Side-chain substitutions in a minibinder against ribonuclease VapC

The target is ribonuclease VapC from Myxococcota.

Target sequence: MIEFLDSSALVKRYVPEPGSALIRRLCASGEIAVSRVVFAEVAAAVARASREGGLTDDDRDRVLDQLADDVDAFQTIELRRAVVEATRPLVTRHPLRGYDAVQLASAMAIQGRGRSLRFWSADSRLVAAARSEGLRAQIPA

Starting binder sequence: MKYTFDDLSEEDKLLYLVLGDIIDKNEVTGKEAFNFLKIVSGDEEVVDKIMWLLYGDDAEEAKKN

The two are predicted to dock like this:
Amino acid sequence: MIEFLDSSALVKRYVPEPGSALIRRLCASGEIAVSRVVFAEVAAAVARASREGGLTDDDRDRVLDQLADDVDAFQTIELRRAVVEATRPLVTRHPLRGYDAVQLASAMAIQGRGRSLRFWSADSRLVAAARSEGLRAQIPA
Amino acid sequence: MKYTFDDLSEEDKLLYLVLGDIIDKNEVTGKEAFNFLKIVSGDEEVVDKIMWLLYGDDAEEAKKN
């Protein structure tokens, strides 16, 4: 079972929120997959939290270092032709932003190769879209 | 005008659009966008094209801010 984490799920590994204990457990023992773009989105969210006073500069830098290390540990799905082609119909079928559609398309590419997959997102709209596309999808709690 | 959107490959067009959304959502600085783009792309030519499309003539100054 591959555990695919979108940006809203992955951020819980680094920043304490509801669902963090579950996500950290999945990362410790599971086979984790993410989109290449998730690193930019998580890094941007952490940098914003630091500017707004939610993290110290030291905490921000530590999280960014941890995120960089995780790139090597996770199965990272690149923005290749298969993902690009899958993204277009998703934005037509669902009211998704590009970064959401790319993450959903990446998960669909894994399942299309015959791998068993579970999609994780804190965004209920994205979970609903994933389910309508035939993915097993859950909100981390 | 150094680059246009149509100069990008289909893969890089998608990256450009996604990065633009991330910048807007999180009020990302030019320096942060540059660093994120280097992490995600890893191709200096692609990074240069996308930074110019995002910031235009301000791209070199944006990389420092």
């Amino acid at each position: 079972m591959i555990e695919f984490l979108d940006s809203s799920a992955l951020v819980k590994r680094y920043v304490p929120e509801p669902g963090s204990a579950l996500i950290r457990r999945l990362c410790a023992s599971g086979e984790i997959a993410v989109s290449r773009v998730v690193f930019a989105e998580v890094a941007a969210a952490v940098a914003r939290a630091s500017r707004e006073g939610g993290l110290t500069d030291d905490d921000r830098d530590r999280v960014l270092d941890q995120l960089a290390d995780d790139v090597d540990a996770f199965q990272t799905i690149e923005l290749r032709r298969a993902v690009v082609e899958a993204t277009r119909p998703l934005v037509t079928r669902h009211p998704l932003r590009g970064y959401d559609a790319v993450q959903l398309a990446s998960a669909m590419a894994i399942q299309g190769r015959g791998r068993s997959l579970r999609f994780w997102s804190a965004d209920s709209r994205l979970v609903a879209a994933a389910r309508s596309e035939g993915l097993r999808a859950q909100i981390p709690a | 005008m150094k680059y246009t959107f149509d100069d990008l490959s289909e893969e890089d067009k998608l990256l450009y659009l996604v990065l633009g959304d991330i910048i807007d959502k999180n009020e990302v600085t030019g320096k942060e966008a540059f660093n994120f783009l280097k992490i995600v792309s890893g191709d200096e030519e692609v990074v240069d094209k996308i930074m110019w499309l995002l910031y235009g003539d301000d791209a070199e100054e944006a990389k420092k801010n």

All structures and effects on binding described here are computed predictions, not measurements.

The first design makes the substitutions Glu11Asp/Val18Gln/Asp21Gln in the binder's first helix. Glu11 lies against the target's Leu79, Arg80 and Val84, Val18 against its Val37 and Tyr99, and Asp21 against Tyr99 too. The variant is predicted to lower affinity sharply relative to the starting binder. It has no reliable docking position. A polar glutamine may suit Val18's hydrophobic surroundings poorly, but the three effects cannot be separated.

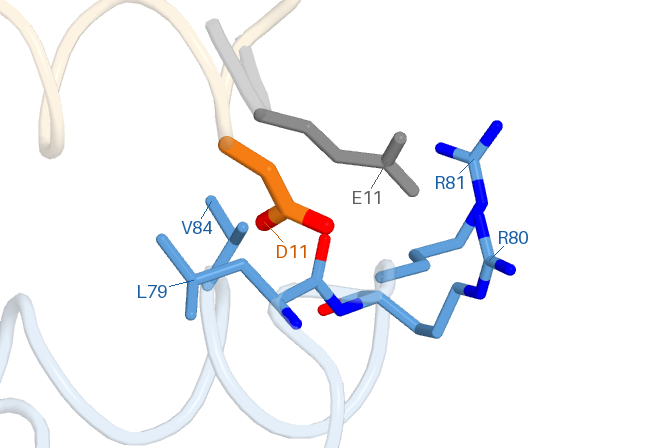
Glu11Asp, laid onto the earlier pose, with the old side chain gray, the new one orange, and target Leu79, Arg80 and Val84 blue. Here and below, any dashes link polar atoms that lie close in one sampled model; a bond that most other predictions lack is treated as absent in the text.

Asp21Phe changes only the binder aspartate resting on target Tyr99. Predicted binding is greatly reduced, so the starting binder remains the current lead. The model cannot place the variant with confidence. Although aromatic rings often pair well, this site may need the negative charge or lack room for a ring.

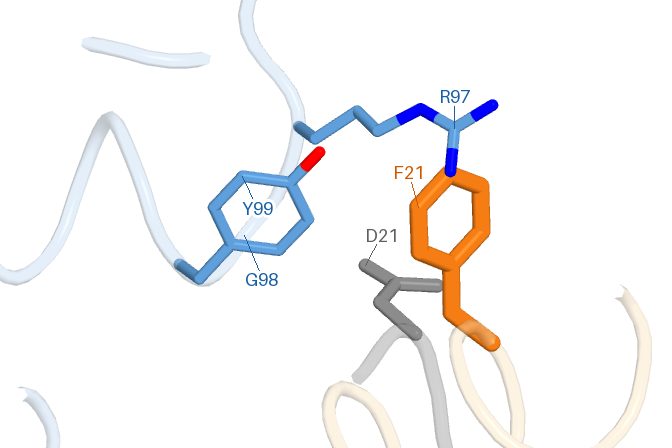
Asp21Phe, laid onto the earlier pose, beside target Arg97, Gly98 and Tyr99.

Val18Tyr replaces the binder valine that touches target Val37 and Tyr99. This design likely binds far more loosely than the current lead in the prediction. Its placement is uncertain, and a plausible reason is that tyrosine overfills a space suited to a small hydrophobic group.

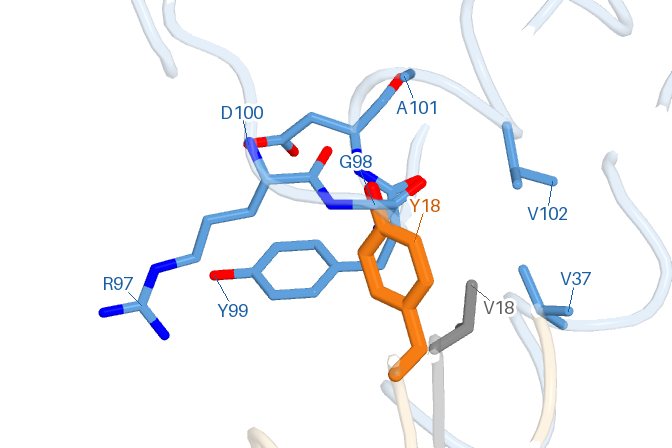
Val18Tyr, laid onto the earlier pose, near target Val37, Tyr99 and Val102.

Glu11Leu/Glu27Asp/Glu32Tyr alters three binder glutamates. Glu11 meets target Leu79, Arg80 and Val84. Glu27, in a loop, makes a backbone hydrogen bond to target Arg51 and sits near the like-charged target Glu52, while Glu32, in the second helix, forms a salt bridge with Arg51. Modelled with the target, the variant seems a much weaker binder. No dependable pose emerges. Removing acids beside target arginines could explain this, though no single substitution can be blamed.

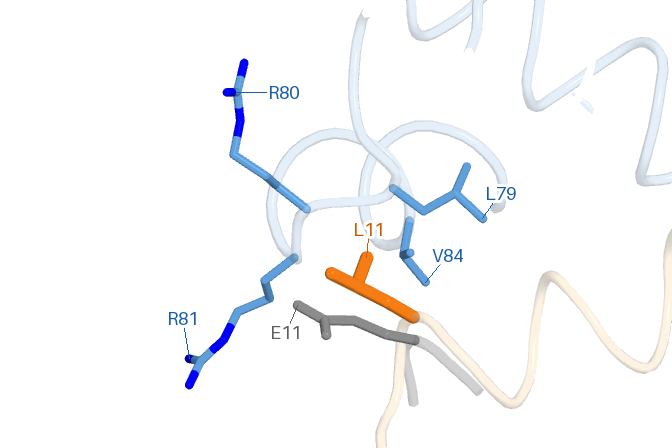
Glu11Leu beside target Leu79, Arg80, Arg81 and Val84.

Glu32Met isolates the binder position that pairs with target Arg51. Predicted engagement of the target wanes steeply. The complex is too uncertain to show new contacts. Methionine has similar reach but no charge, which suggests that the salt bridge matters.

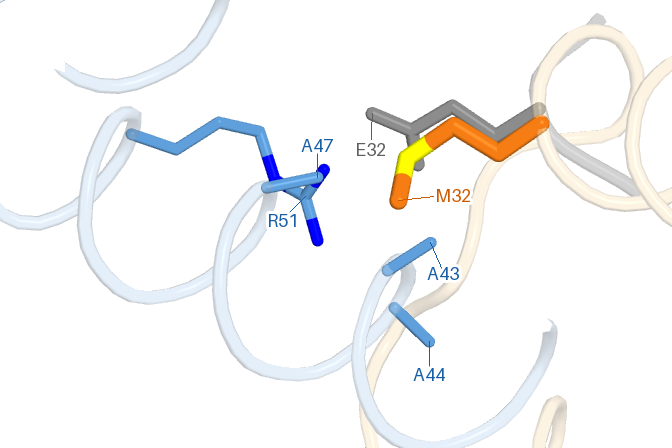
Glu32Met, laid onto the earlier pose, near target Ala47 and Arg51.

Glu11Tyr puts a ring where the binder's glutamate meets target Leu79, Arg80 and Val84. The substitution is predicted to lower affinity, plainly but less severely than the preceding ones. There is again no trustworthy pose. Tyrosine can lie against hydrophobic groups, but probably cannot replace an acid's attraction to arginine.

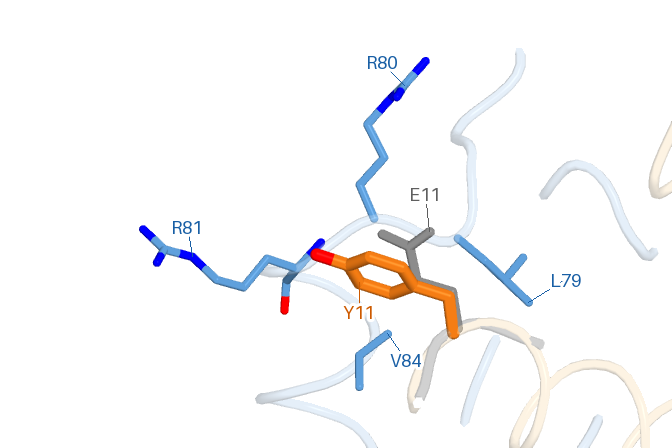
Glu11Tyr with target Leu79, Arg80 and Val84.

Glu11Trp brings a larger ring to the same patch of target Leu79, Arg80 and Val84. Computed binding is greatly reduced, and the starting binder is still the current lead. The variant finds no convincing position. The charge is again missing, and the extra bulk may be harder to accommodate.

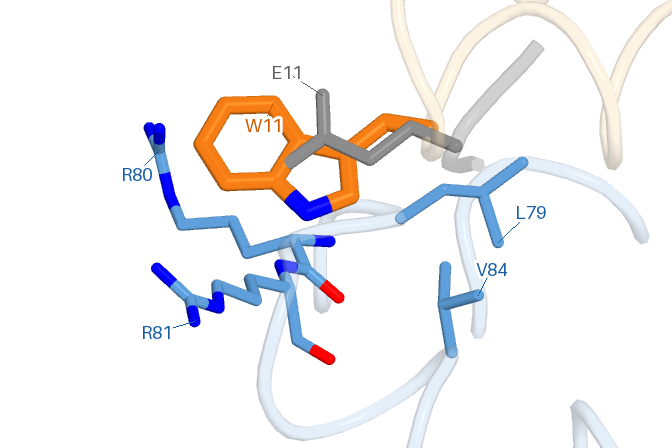
Glu11Trp with target Leu79, Arg80 and Val84.

Val28Ala trims a binder loop residue that rests on target Ala44. The design is predicted to bind far more tightly and becomes the current lead. Ala28 only grazes target Arg51, and binder Glu27 is no longer close to target Glu52. The smaller side chain may let the loop settle and ease that repulsion, since its own contacts hardly explain the gain.

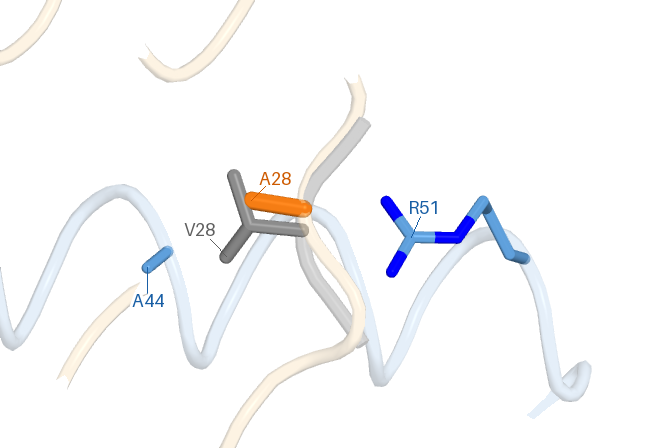
Val28Ala near target Ala44 and Arg51.

Ile39Met changes a residue in the binder's second helix that only brushes target Arg36 and Phe39. In the modelled complex the variant appears a stronger binder, so it takes over as the current lead, carrying Ala28 with it. Met39 nestles against target Phe39, Ala43 and Leu67. Its long, flexible, nonpolar chain probably reaches a hydrophobic patch that branched isoleucine cannot.

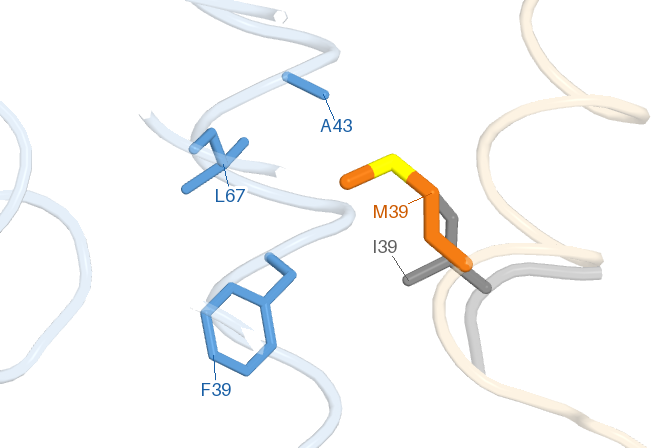
Ile39Met among target Phe39, Ala43 and Leu67.

Asp21Trp replaces a binder aspartate that, in the current lead, both touches target Tyr99 and forms a salt bridge with target Arg97. Predicted engagement falls off markedly. Trp21 still lies against Tyr99, but the salt bridge is gone. Together with the phenylalanine result, this suggests that aromatic contact cannot make up for the acid.

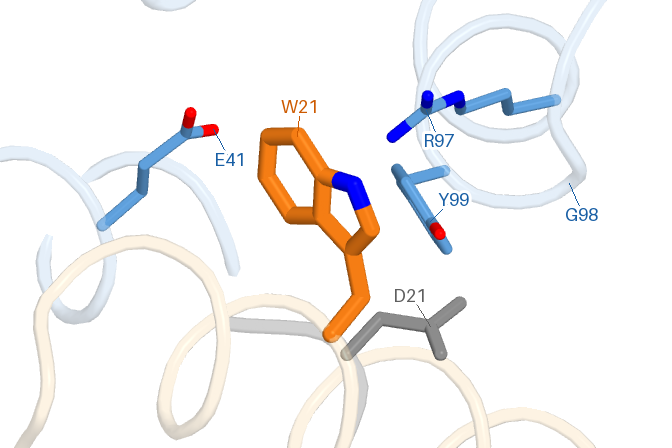
Asp21Trp near target Glu41, Arg97 and Tyr99.

Ile22Val/Phe36Leu/Met39Gln alters three hydrophobic binder residues. Ile22 contacts the target's Ala40, Glu41 and Tyr99, Phe36 covers its Ala40, Ala43 and Ala44, and Met39 meets its Phe39, Ala43 and Leu67. The combination is predicted to lower affinity greatly. Val22 retains only Glu41, Leu36 keeps the alanines, and Gln39 makes no lasting contact. Binder Glu27 gains a salt bridge with target Arg48, and binder Glu32 reaches target Ala47, but these apparently cannot offset the lost hydrophobic packing.

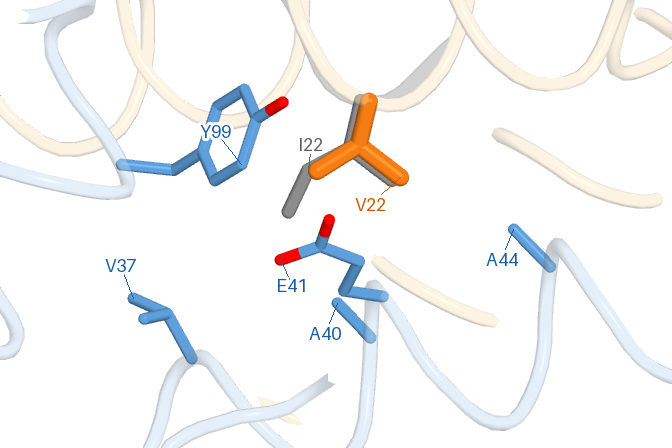
Ile22Val near target Ala40, Glu41 and Tyr99.

Glu27Tyr changes the binder loop residue with a backbone hydrogen bond to target Arg51. Predicted binding is essentially unchanged, and the substitution is not kept. Tyr27 preserves that bond and also leans on target Arg48. An interaction made through the backbone may leave the choice of side chain fairly free.

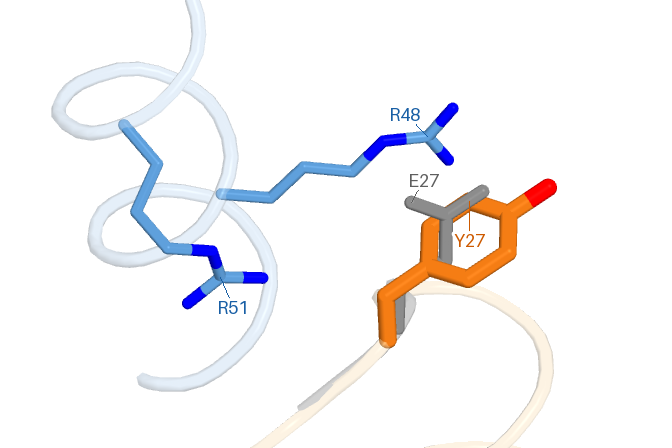
Glu27Tyr beside target Arg48 and Arg51.

Glu11Val/Ile22Tyr/Val40Tyr spans the binder's first two helices. Glu11 touches the target's Leu79, Arg80 and Val84, Ile22 its Ala40, Glu41 and Tyr99, and Val40 its Arg36. The design is expected to bind far more loosely than the current lead. It has no credible docked arrangement. The missing acid, crowding by either tyrosine, or a mixture could be responsible.

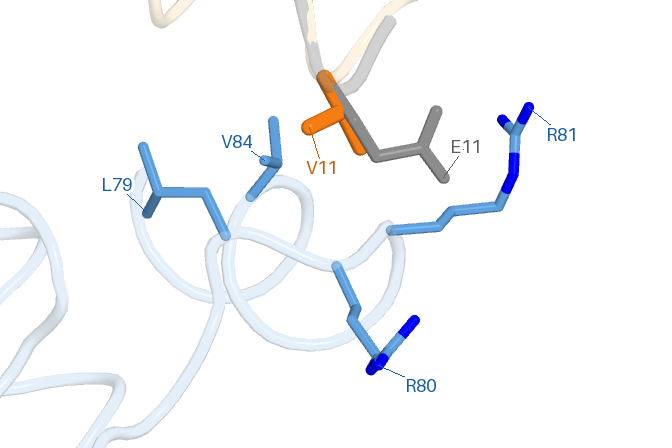
Glu11Val beside target Leu79, Arg80 and Val84.

Val40Leu lengthens the binder side chain next to target Arg36. As modelled, it seems to bind about as well as the current lead, which stays in place. Leu40 adds target Val37 and Ala40 to its contacts, while binder Met39 loses target Phe39 and Leu67. The gain at one position may be cancelled by the loss at its neighbor.

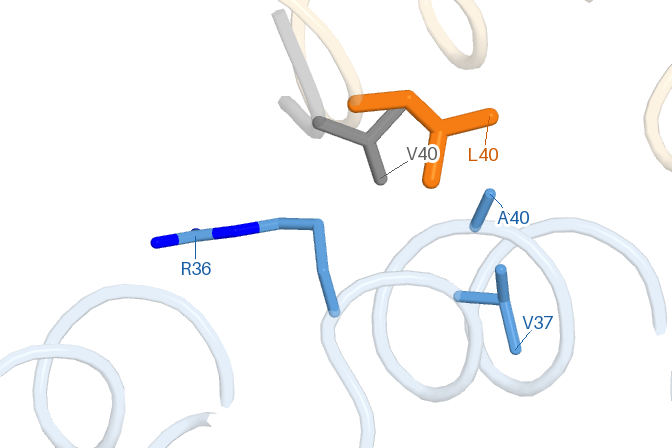
Val40Leu with target Arg36, Val37 and Ala40.

Ile22Leu swaps in an isomer where the binder meets target Ala40, Glu41 and Tyr99. Computed engagement weakens drastically. The model offers no reliable pose to explain why. Because size and hydrophobicity scarcely change, the site probably depends on isoleucine's particular shape.

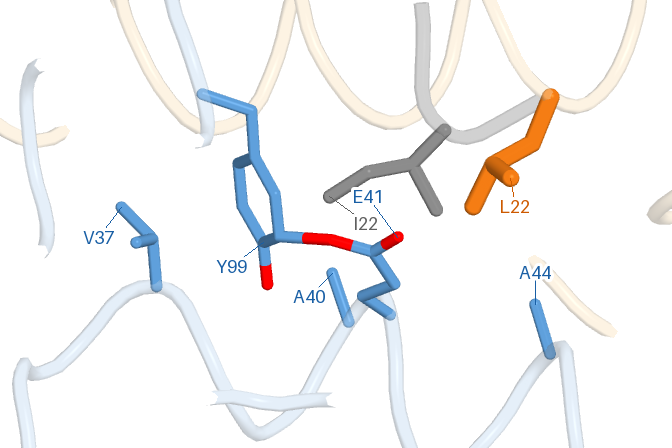
Ile22Leu near target Ala40, Glu41 and Tyr99.

Leu15Asp/Glu32Gln/Met39Ala changes binder residues that respectively touch target Leu79, pair with target Arg51, and contact target Phe39, Ala43 and Leu67. The variant is predicted to have much lower affinity and is set aside. Its position on the target is unresolved. Placing a charge beside leucine, neutralizing a salt bridge and shortening a hydrophobic chain could each contribute.

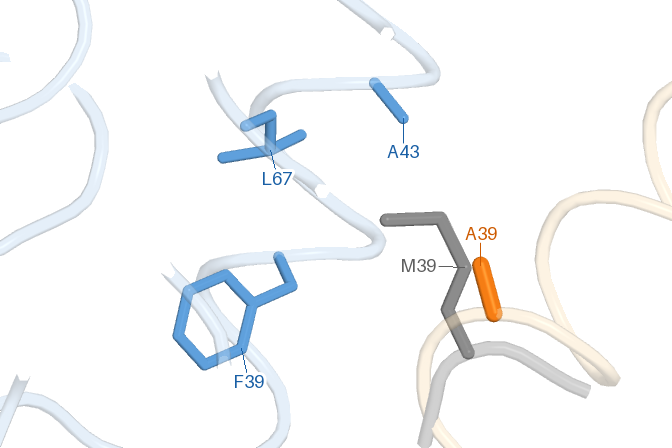
Met39Ala, laid onto the earlier pose, near target Phe39, Ala43 and Leu67.

Lys25Tyr/Phe36Met/Glu61Lys involves three binder helices. Lys25, in the first, has a salt bridge to the target's Glu41, a backbone hydrogen bond to its Arg48 and contact with its Tyr99. Phe36 covers target Ala40, Ala43 and Ala44, while Glu61, in the fourth helix, has no consistent target contact. Predicted binding improves, making this the current lead.

Tyr25 gives up Glu41 and Tyr99, keeps the backbone bond and lies against target Arg97. Met36 retains Ala40 and Ala44, and Lys61 stays off the interface. Elsewhere, binder Val18 reaches target Val102, binder Asp21 trades packing on target Tyr99 for a hydrogen bond to its backbone, and binder Asn26 hydrogen-bonds to target Glu41. Binder Glu11 and Leu14 lose target Val84 and Thr87, respectively. The first helix may be better seated overall, but no one substitution can take the credit.

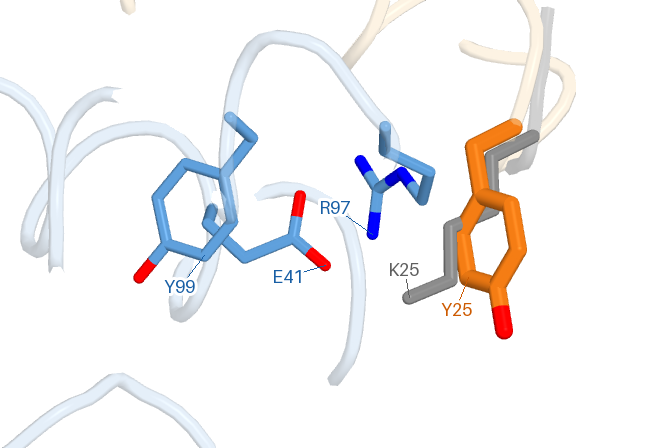
Lys25Tyr near target Glu41, Arg97 and Tyr99.

The best design overall is therefore Lys25Tyr/Val28Ala/Phe36Met/Ile39Met/Glu61Lys, which has a confidently modelled interface and is predicted to bind far better than the starting binder.

Final binder sequence: MKYTFDDLSEEDKLLYLVLGDIIDYNEATGKEAFNMLKMVSGDEEVVDKIMWLLYGDDAEKAKKN

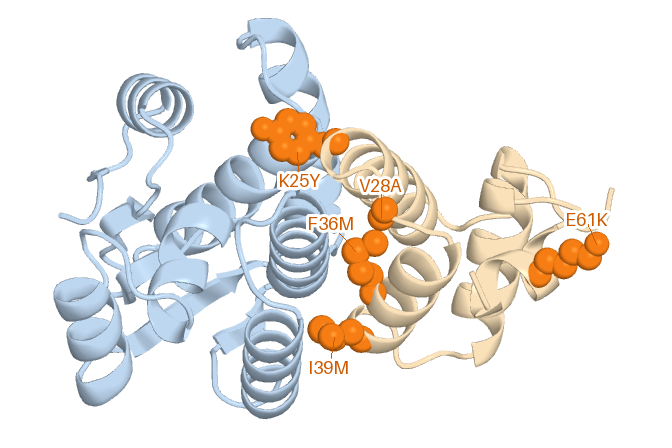
The whole final complex, with the target pale blue, the binder pale orange, and side chains that differ from the start as orange spheres.

Against this target, the predictions favor a hydrophobic center flanked by acids that meet arginines. Binder Glu11, Asp21 and Glu32 pair with the target's Arg80, Arg97 and Arg51, respectively. In the first helix, Leu14 and Leu15 cover target Leu79, while compact Val18 and Ile22 fit beside target Tyr99. In the second, Met36 lies over target Ala40 and Ala44, and Met39 supplies the nonpolar reach needed for target Phe39, Leu67 and Val71.

The models also prefer a small residue at binder position 28, and they tolerate tyrosine at 27 and leucine at 40. Tyr25, Met36 and Lys61 are supported only as a set. The predictions argue against removing the three paired acids, putting a bulky ring at position 18, reshaping Ile22, or making position 39 short or polar.